Biochemist: The target is a KilA-N DNA-binding domain-containing protein from Bacteroidota.

Its sequence is: MELQIIQSKIYEIRGMRVLLDFDLAEMYQVETKNLKRAVRRNIERFPEDFMFELTDSENEDLRCNFGTSSWGGSRYPPFAFTEQGVAQLSSVLNSPLAIQVNISIIRAFVALRQYALGYAELNRKLEDFMIETNMQFSDIYQALTELASQKEQENKPRKRIGFNVQQDEE

The starting minibinder is: DFSIDEAQNITPGLIRSILAIIRRAIEARRRGEEPRVFPELRPQLNAILAFLQNNRRRFGQFQGHPDEMIAIVRRTLELI

Backbone model:
Amino acid sequence: MELQIIQSKIYEIRGMRVLLDFDLAEMYQVETKNLKRAVRRNIERFPEDFMFELTDSENEDLRCNFGTSSWGGSRYPPFAFTEQGVAQLSSVLNSPLAIQVNISIIRAFVALRQYALGYAELNRKLEDFMIETNMQFSDIYQALTELASQKEQENKPRKRIGFNVQQDEE
Amino acid sequence: DFSIDEAQNITPGLIRSILAIIRRAIEARRRGEEPRVFPELRPQLNAILAFLQNNRRRFGQFQGHPDEMIAIVRRTLELI
Repeated sequence: MELQIIQSKIYEIRGMRVLLDFDLAEMYQVETKNLKRAVRRNIERFPEDFMFELTDSENEDLRCNFGTSSWGGSRYPPFAFTEQGVAQLSSVLNSPLAIQVNISIIRAFVALRQYALGYAELNRKLEDFMIETNMQFSDIYQALTELASQKEQENKPRKRIGFNVQQDEE
Repeated sequence: DFSIDEAQNITPGLIRSILAIIRRAIEARRRGEEPRVFPELRPQLNAILAFLQNNRRRFGQFQGHPDEMIAIVRRTLELI
């Protein structure tokens, strides 16, 4: 099962990355109703941070954004499973694919975390580069001004006083 | 071509090199050492200029400020 296909099914709901019951049922090759029944029979294994049922509002928002051709239960919102919820789900399903599918799904969540961390680091590096570069150009222009001033003074006639007393005092 | 990591390493290094050359020129002129020092600095500036010109598009893609550095190097060459 391709990693990118699994990642395309991951939503962010309530600040958590989740997979929906009908997509999980497809991955485990079970009926959605049987998946939901297995969860309800083992509800004590699914605290709210493992699995929650979408509100009608949340379900409607997803339906408007993604179409409904594969949408499960006709009038009941789907169950949403976090990464730990998916890990627990695999232990209550008697699917012959449970181990392989579970590994593939966990890898998809891990890859999304690594991508998010890499993007934040790239943004930080770009910001640091812009700040450092601006400071460096300021130093260059100050040095160029001094070099130009030296050349202008070089073109002026020198007095025959000899030692430059003012330079020696500073 | 250039990654963000490469741009972050190359551009600050070039700027530091340019600044060091300018400061070396300032010190040499202050000490009257131009005939000995400036012939060493001009080839370094020309090498930086050629590198910037050959990679102008790539530096621009990563906000490396190629035209500004080119102008700075050319002005430094005019002043030494």

Structural biologist: All the structures and binding outcomes we discuss are computed, not measured.

Biochemist: Does Ile15Met/Ile72Glu/Arg75Ser strengthen the binder's hold on the target?

Structural biologist: No, predicted binding gets weaker, so the starting design remains our template. There, binder Ile15 and Ile72 both lie against target Phe137 and Ile140, and binder Arg75 against target Leu144. The candidate has no reliable pose. Placing glutamate among those nonpolar side chains is a plausible cause, though the edits aren't separated.

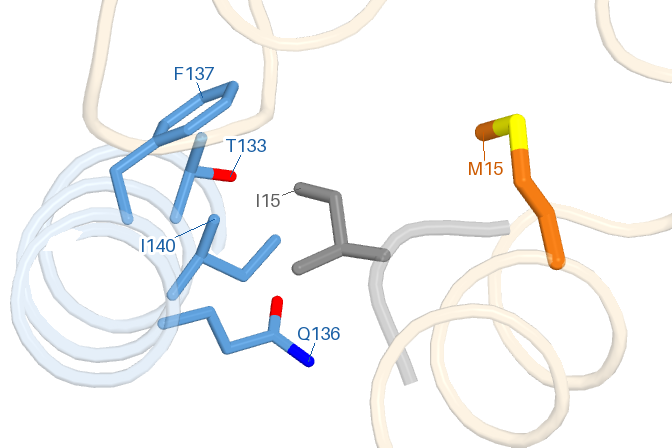
Ile15Met overlaid on the earlier pose, with the old side chain gray, the new one orange, and target Thr133, Gln136, Phe137 and Ile140 blue. Dashes in these pictures mark polar contacts in a single prediction; the text goes by what most predictions agree on, which may be fewer bonds.

Biochemist: What does Pro12Arg do to binding?

Structural biologist: Improvement, as modelled, and this becomes the template. Arginine keeps proline's contact with target Phe129 and adds a salt bridge to target Glu132, though a backbone hydrogen bond to target Gln136 goes. Removing proline from the binder's first helix may matter as much as the charge.

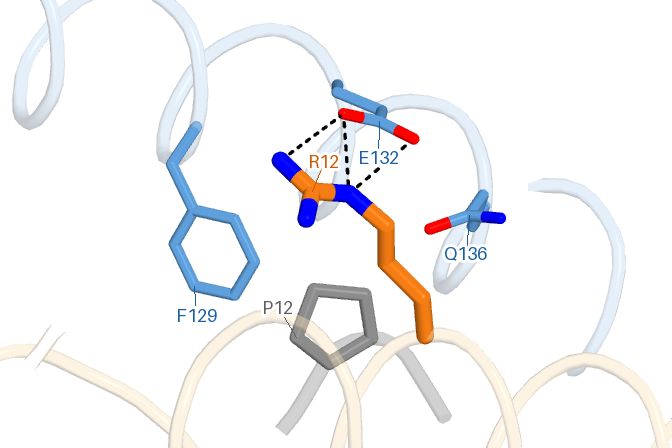
Pro12Arg beside target Phe129, Glu132 and Gln136.

Biochemist: How would Ile72Asp change engagement with the target?

Structural biologist: It greatly weakens predicted engagement. Ile72, on the binder's third helix, nestles among target Phe137, Ile140, Tyr141 and Leu144. With aspartate, the binder cannot be placed with confidence, probably because burying a short, charged side chain in that hydrophobic patch is costly.

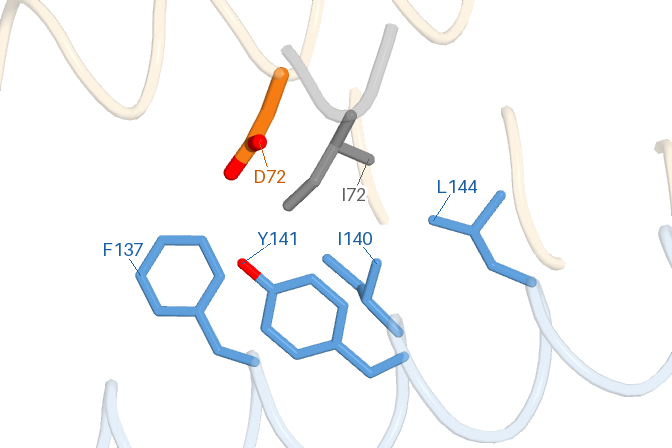
Ile72Asp overlaid on the earlier pose, with target Phe137, Ile140, Tyr141 and Leu144.

Biochemist: Gain, loss or no change from Gln8Met?

Structural biologist: A predicted gain, which joins the template. Both side chains reach from the first helix to target Phe129, but nonpolar methionine probably suits the aromatic ring better than a polar amide does.

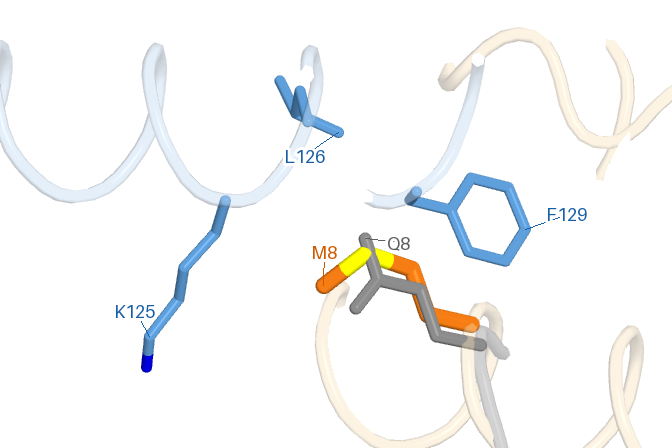
Gln8Met with target Lys125, Leu126 and Phe129.

Biochemist: Does Arg12Glu/Leu19Phe/Glu78Arg strengthen binding?

Structural biologist: No, computed binding stays about the same, and the template stands. Position 12 trades its salt bridge for a like charge near target Glu132, while binder Phe19 adds contact with target Ala143. Position 78 keeps its backbone hydrogen bond to target Lys151. Losses and gains may cancel.

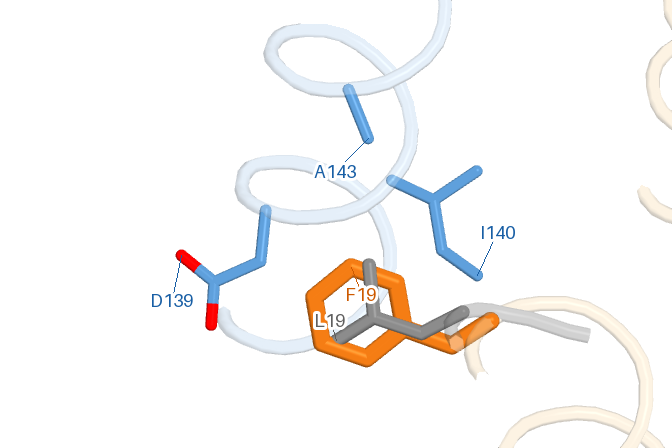
Leu19Phe with target Asp139, Ile140 and Ala143.

Biochemist: Give me a verdict on the effect of Arg30Leu.

Structural biologist: None is predicted, so arginine stays. Its salt bridge from the first helix to target Glu146 disappears, and leucine only grazes target Gln150, suggesting that the bridge contributes little.

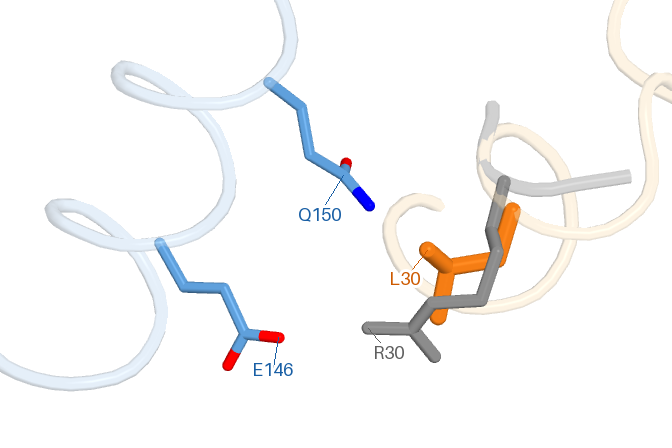
Arg30Leu near target Glu146 and Gln150.

Biochemist: How would Glu78Gln alter engagement?

Structural biologist: It leaves modelled engagement unchanged and isn't kept. The backbone hydrogen bond between this third-helix position and target Lys151 fades to a faint contact, apparently at little cost.

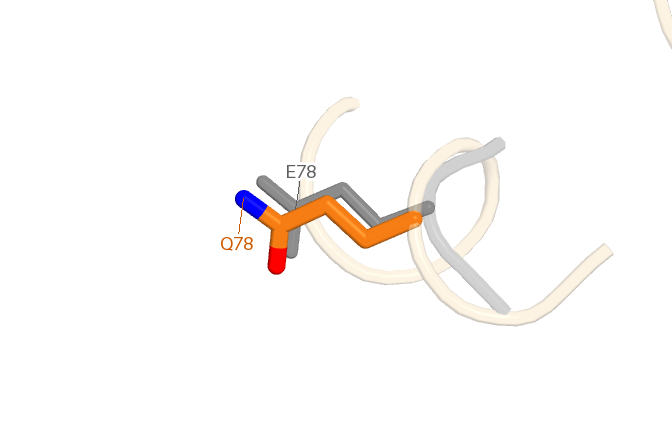
Glu78Gln, with no target residue near enough to draw.

Biochemist: Is Met69Phe a gain, a loss or no change?

Structural biologist: No change is predicted, so methionine remains. Either side chain reaches from the third helix to target Phe137, and an aromatic partner offers no evident advantage.

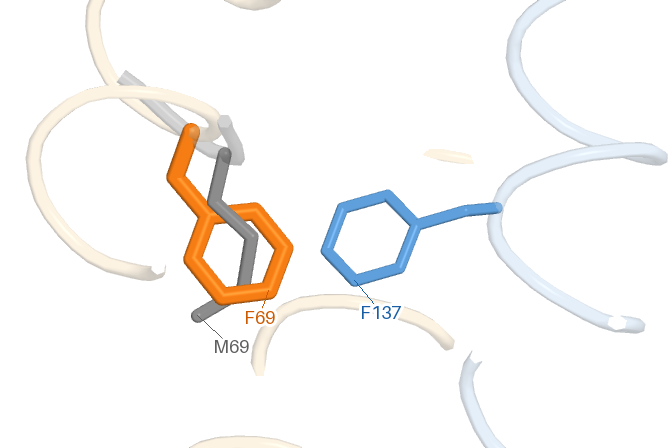
Met69Phe beside target Phe137.

Biochemist: Does Met8Gln/Thr11Ile/Ile15Leu tighten binding?

Structural biologist: No, expected binding is much the same, and the template stands. Positions 8 and 11 still meet target Phe129, and binder Leu15 picks up target Ile140. Giving up the favorable methionine may offset a benefit from the other edits.

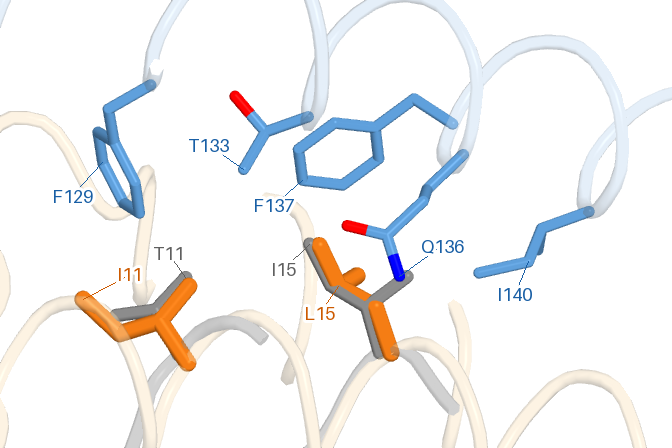
Ile15Leu and Thr11Ile with target Phe129, Thr133, Gln136, Phe137 and Ile140.

Biochemist: How would you sum up Ile15Ser?

Structural biologist: Neutral, by prediction, so isoleucine stays. Serine gives up close packing against target Thr133, Gln136 and Phe137 and only skims the surface. A new salt bridge from binder Arg16 to target Glu132 may help compensate.

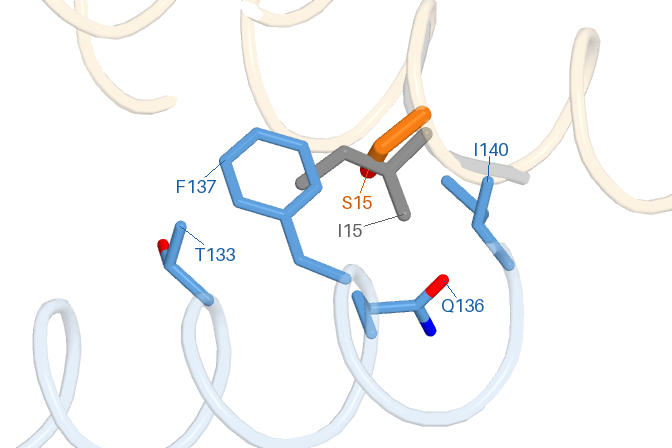
Ile15Ser with target Thr133, Gln136, Phe137 and Ile140.

Biochemist: How would Thr11Ile alone change engagement?

Structural biologist: It strengthens predicted engagement and enters the template. This first-helix position still rests on target Phe129, now without a hydroxyl, which probably makes a better hydrophobic match. That fits the idea that Met8Gln masked its benefit earlier.

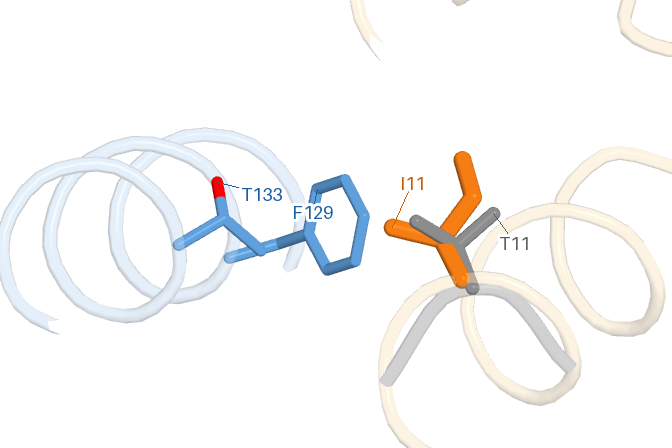
Thr11Ile near target Phe129 and Thr133, with the old binder overlaid on the new pose.

Biochemist: Gain, loss or no change from Ile72Val?

Structural biologist: No change in computed binding, and isoleucine is retained. Valine no longer reaches target Phe137 but still meets target Ile140, Tyr141 and Leu144. This patch seems to accept a smaller nonpolar residue far more readily than a negative charge.

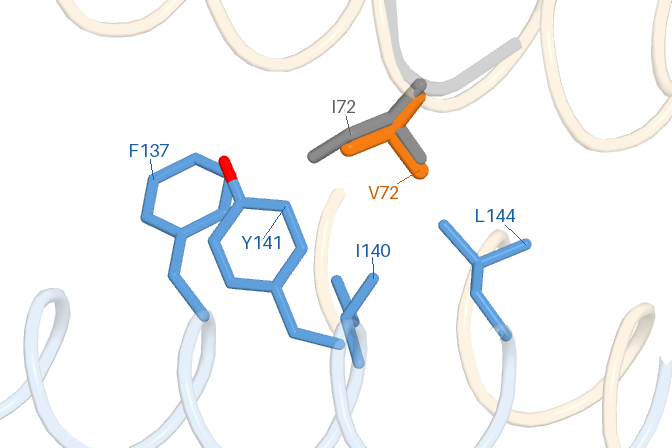
Ile72Val with target Phe137, Ile140, Tyr141 and Leu144.

Biochemist: Does Asp5Ser strengthen binding?

Structural biologist: No, predicted binding holds about level, so aspartate stays. The salt bridge from the start of the first helix to target Lys125 is lost, so it too looks dispensable.

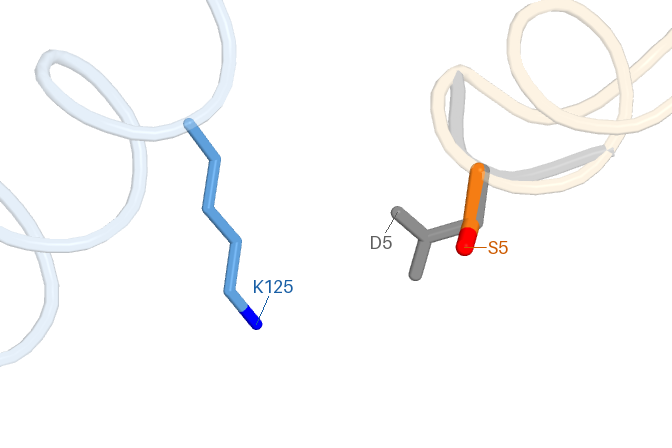
Asp5Ser near target Lys125.

Biochemist: What is your verdict on Leu19Ala/Glu34Lys/Phe62Gln?

Structural biologist: Decline, and a steep one in the prediction, so the candidate is dropped. Binder Ala19 keeps target Ile140 but loses target Asp139. In a binder loop, Phe62 lies against target Leu126 and Phe129, which glutamine hardly reaches. Binder Lys34 removes a like-charge pairing with target Glu154 but finds no lasting partner. Lost packing is the likely cause, though no single edit can be blamed.

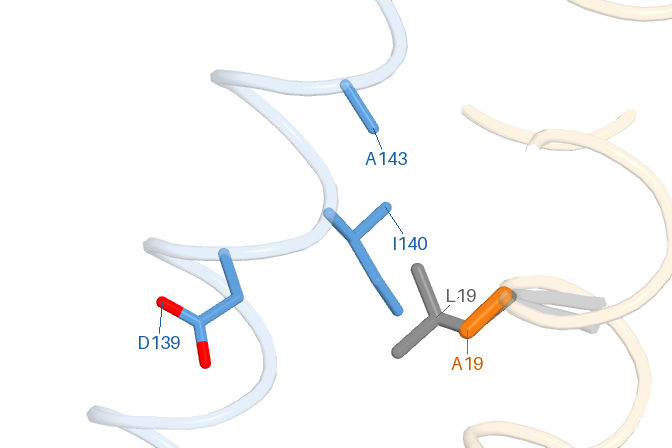
Leu19Ala with target Asp139, Ile140 and Ala143.

Biochemist: What would Arg16Ile do to engagement?

Structural biologist: It leaves predicted engagement as it is and isn't adopted. Either side chain at this first-helix position merely brushes target Gln136, so there seems little to gain or lose.

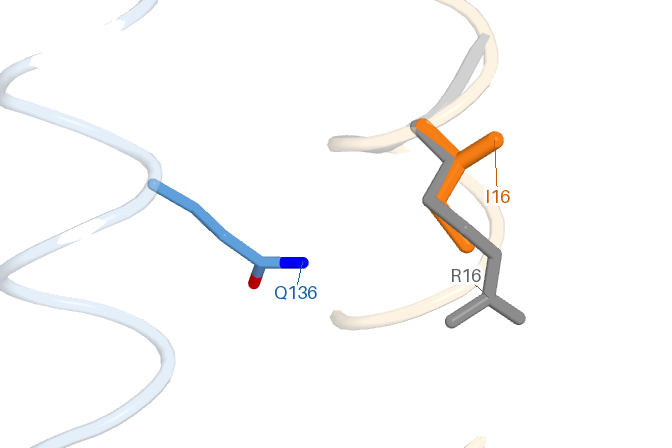
Arg16Ile near target Gln136.

Biochemist: Gain, loss or no change from Arg30His/Glu34His/Phe62Leu?

Structural biologist: No change, as modelled, and the template stands. Binder His30 gives up the salt bridge to target Glu146, while binder His34 hydrogen-bonds to target Glu154. Binder Leu62 loses target Leu126 but still covers target Phe129, which may be enough.

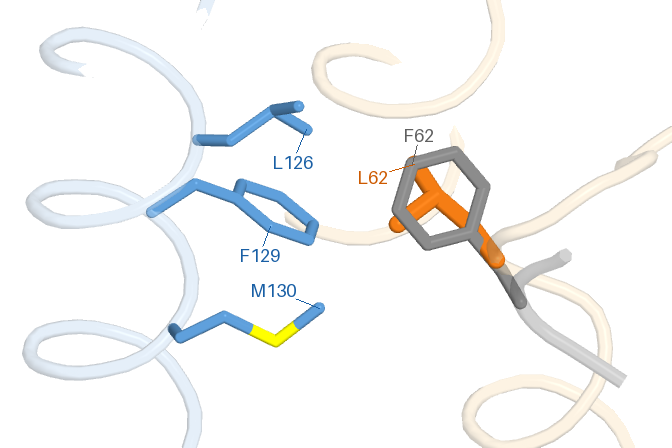
Phe62Leu with target Leu126, Phe129 and Met130.

Biochemist: Does Ile72Val/Glu78Asn/Ile80Trp strengthen binding?

Structural biologist: No, predicted binding gets far weaker, so we keep the template. Binder Val72 loses target Ile140 and Leu144, binder Asn78 loses target Lys151, and the terminal tryptophan finds no stable contact. Binder Ala25 also leaves target Leu147. Since valine alone is tolerated, the other edits or the combination probably unsettle this end of the interface.

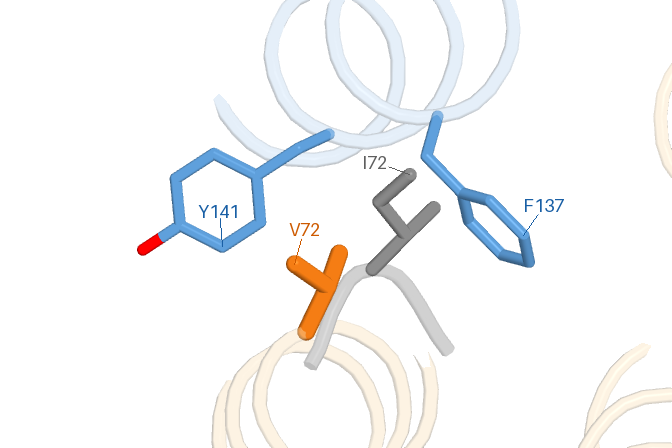
Ile72Val near target Phe137 and Tyr141, with the old binder overlaid on the new pose.

Biochemist: What follows from Ile15Leu/Glu34Asp/Pro66Val?

Structural biologist: Improvement in predicted binding, and all three edits are kept. Binder Leu15 adds target Ile140 to that position's contacts, and binder Ile18 meets it too. Binder Asp34 still sits near the like charge of target Glu154. Position 66 has no steady contact either way, though replacing proline might affect the third helix. The credit can't be assigned to one edit.

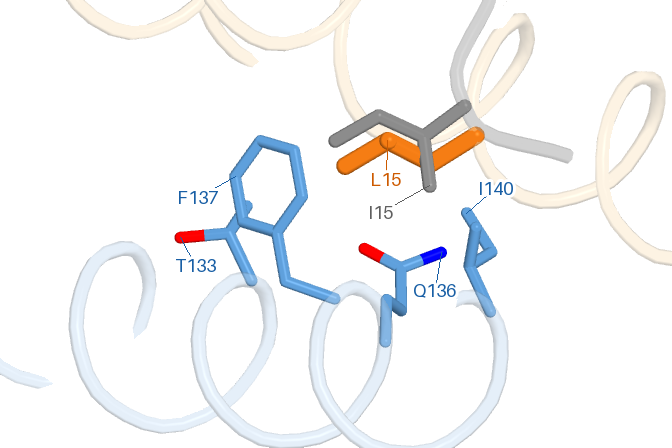
Ile15Leu with target Thr133, Gln136, Phe137 and Ile140.

Biochemist: Which design comes out best overall?

Structural biologist: That one, carrying Gln8Met/Thr11Ile/Pro12Arg/Ile15Leu/Glu34Asp/Pro66Val. It is predicted to bind far better than the start, with a confidently modelled interface.

Its sequence is: DFSIDEAMNIIRGLLRSILAIIRRAIEARRRGEDPRVFPELRPQLNAILAFLQNNRRRFGQFQGHVDEMIAIVRRTLELI

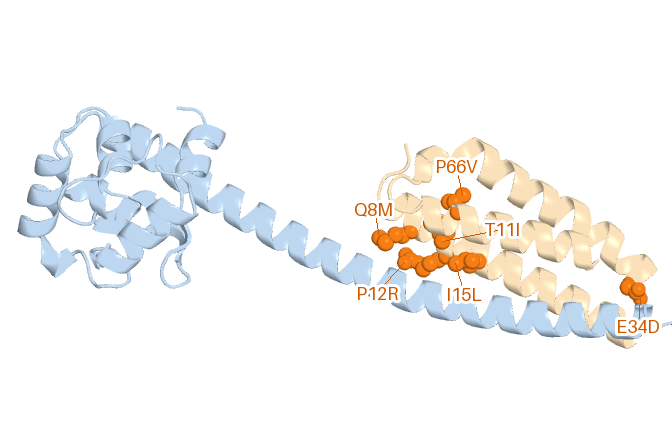
The final complex, with the target pale blue, the binder pale orange and side chains that differ from the start as orange spheres.

Biochemist: So what does this target want from a binder?

Structural biologist: The predictions favor nonpolar cover along its helical surface. Around target Phe129, they favor binder Met8, Ile11 and Arg12, each helpful as a single edit, and probably a hydrophobic residue at 62. The patch at target Phe137, Ile140, Tyr141 and Leu144 suits isoleucine or valine at binder position 72. Leucines at binder positions 15 and 19 pack alongside, although 15 tolerates serine. Binder Ile22, Ile26 and Leu79 extend the cover toward target Leu147, but no candidate varies them.

The salt bridges from binder positions 5 and 30 appear individually optional. The clearest thing to avoid is a negative charge at 72. Less certainly, because those edits come in groups, the predictions disfavor stripping hydrophobic bulk from 19 and 62 together, or combining Val72 with Asn78 and Trp80 in the binder.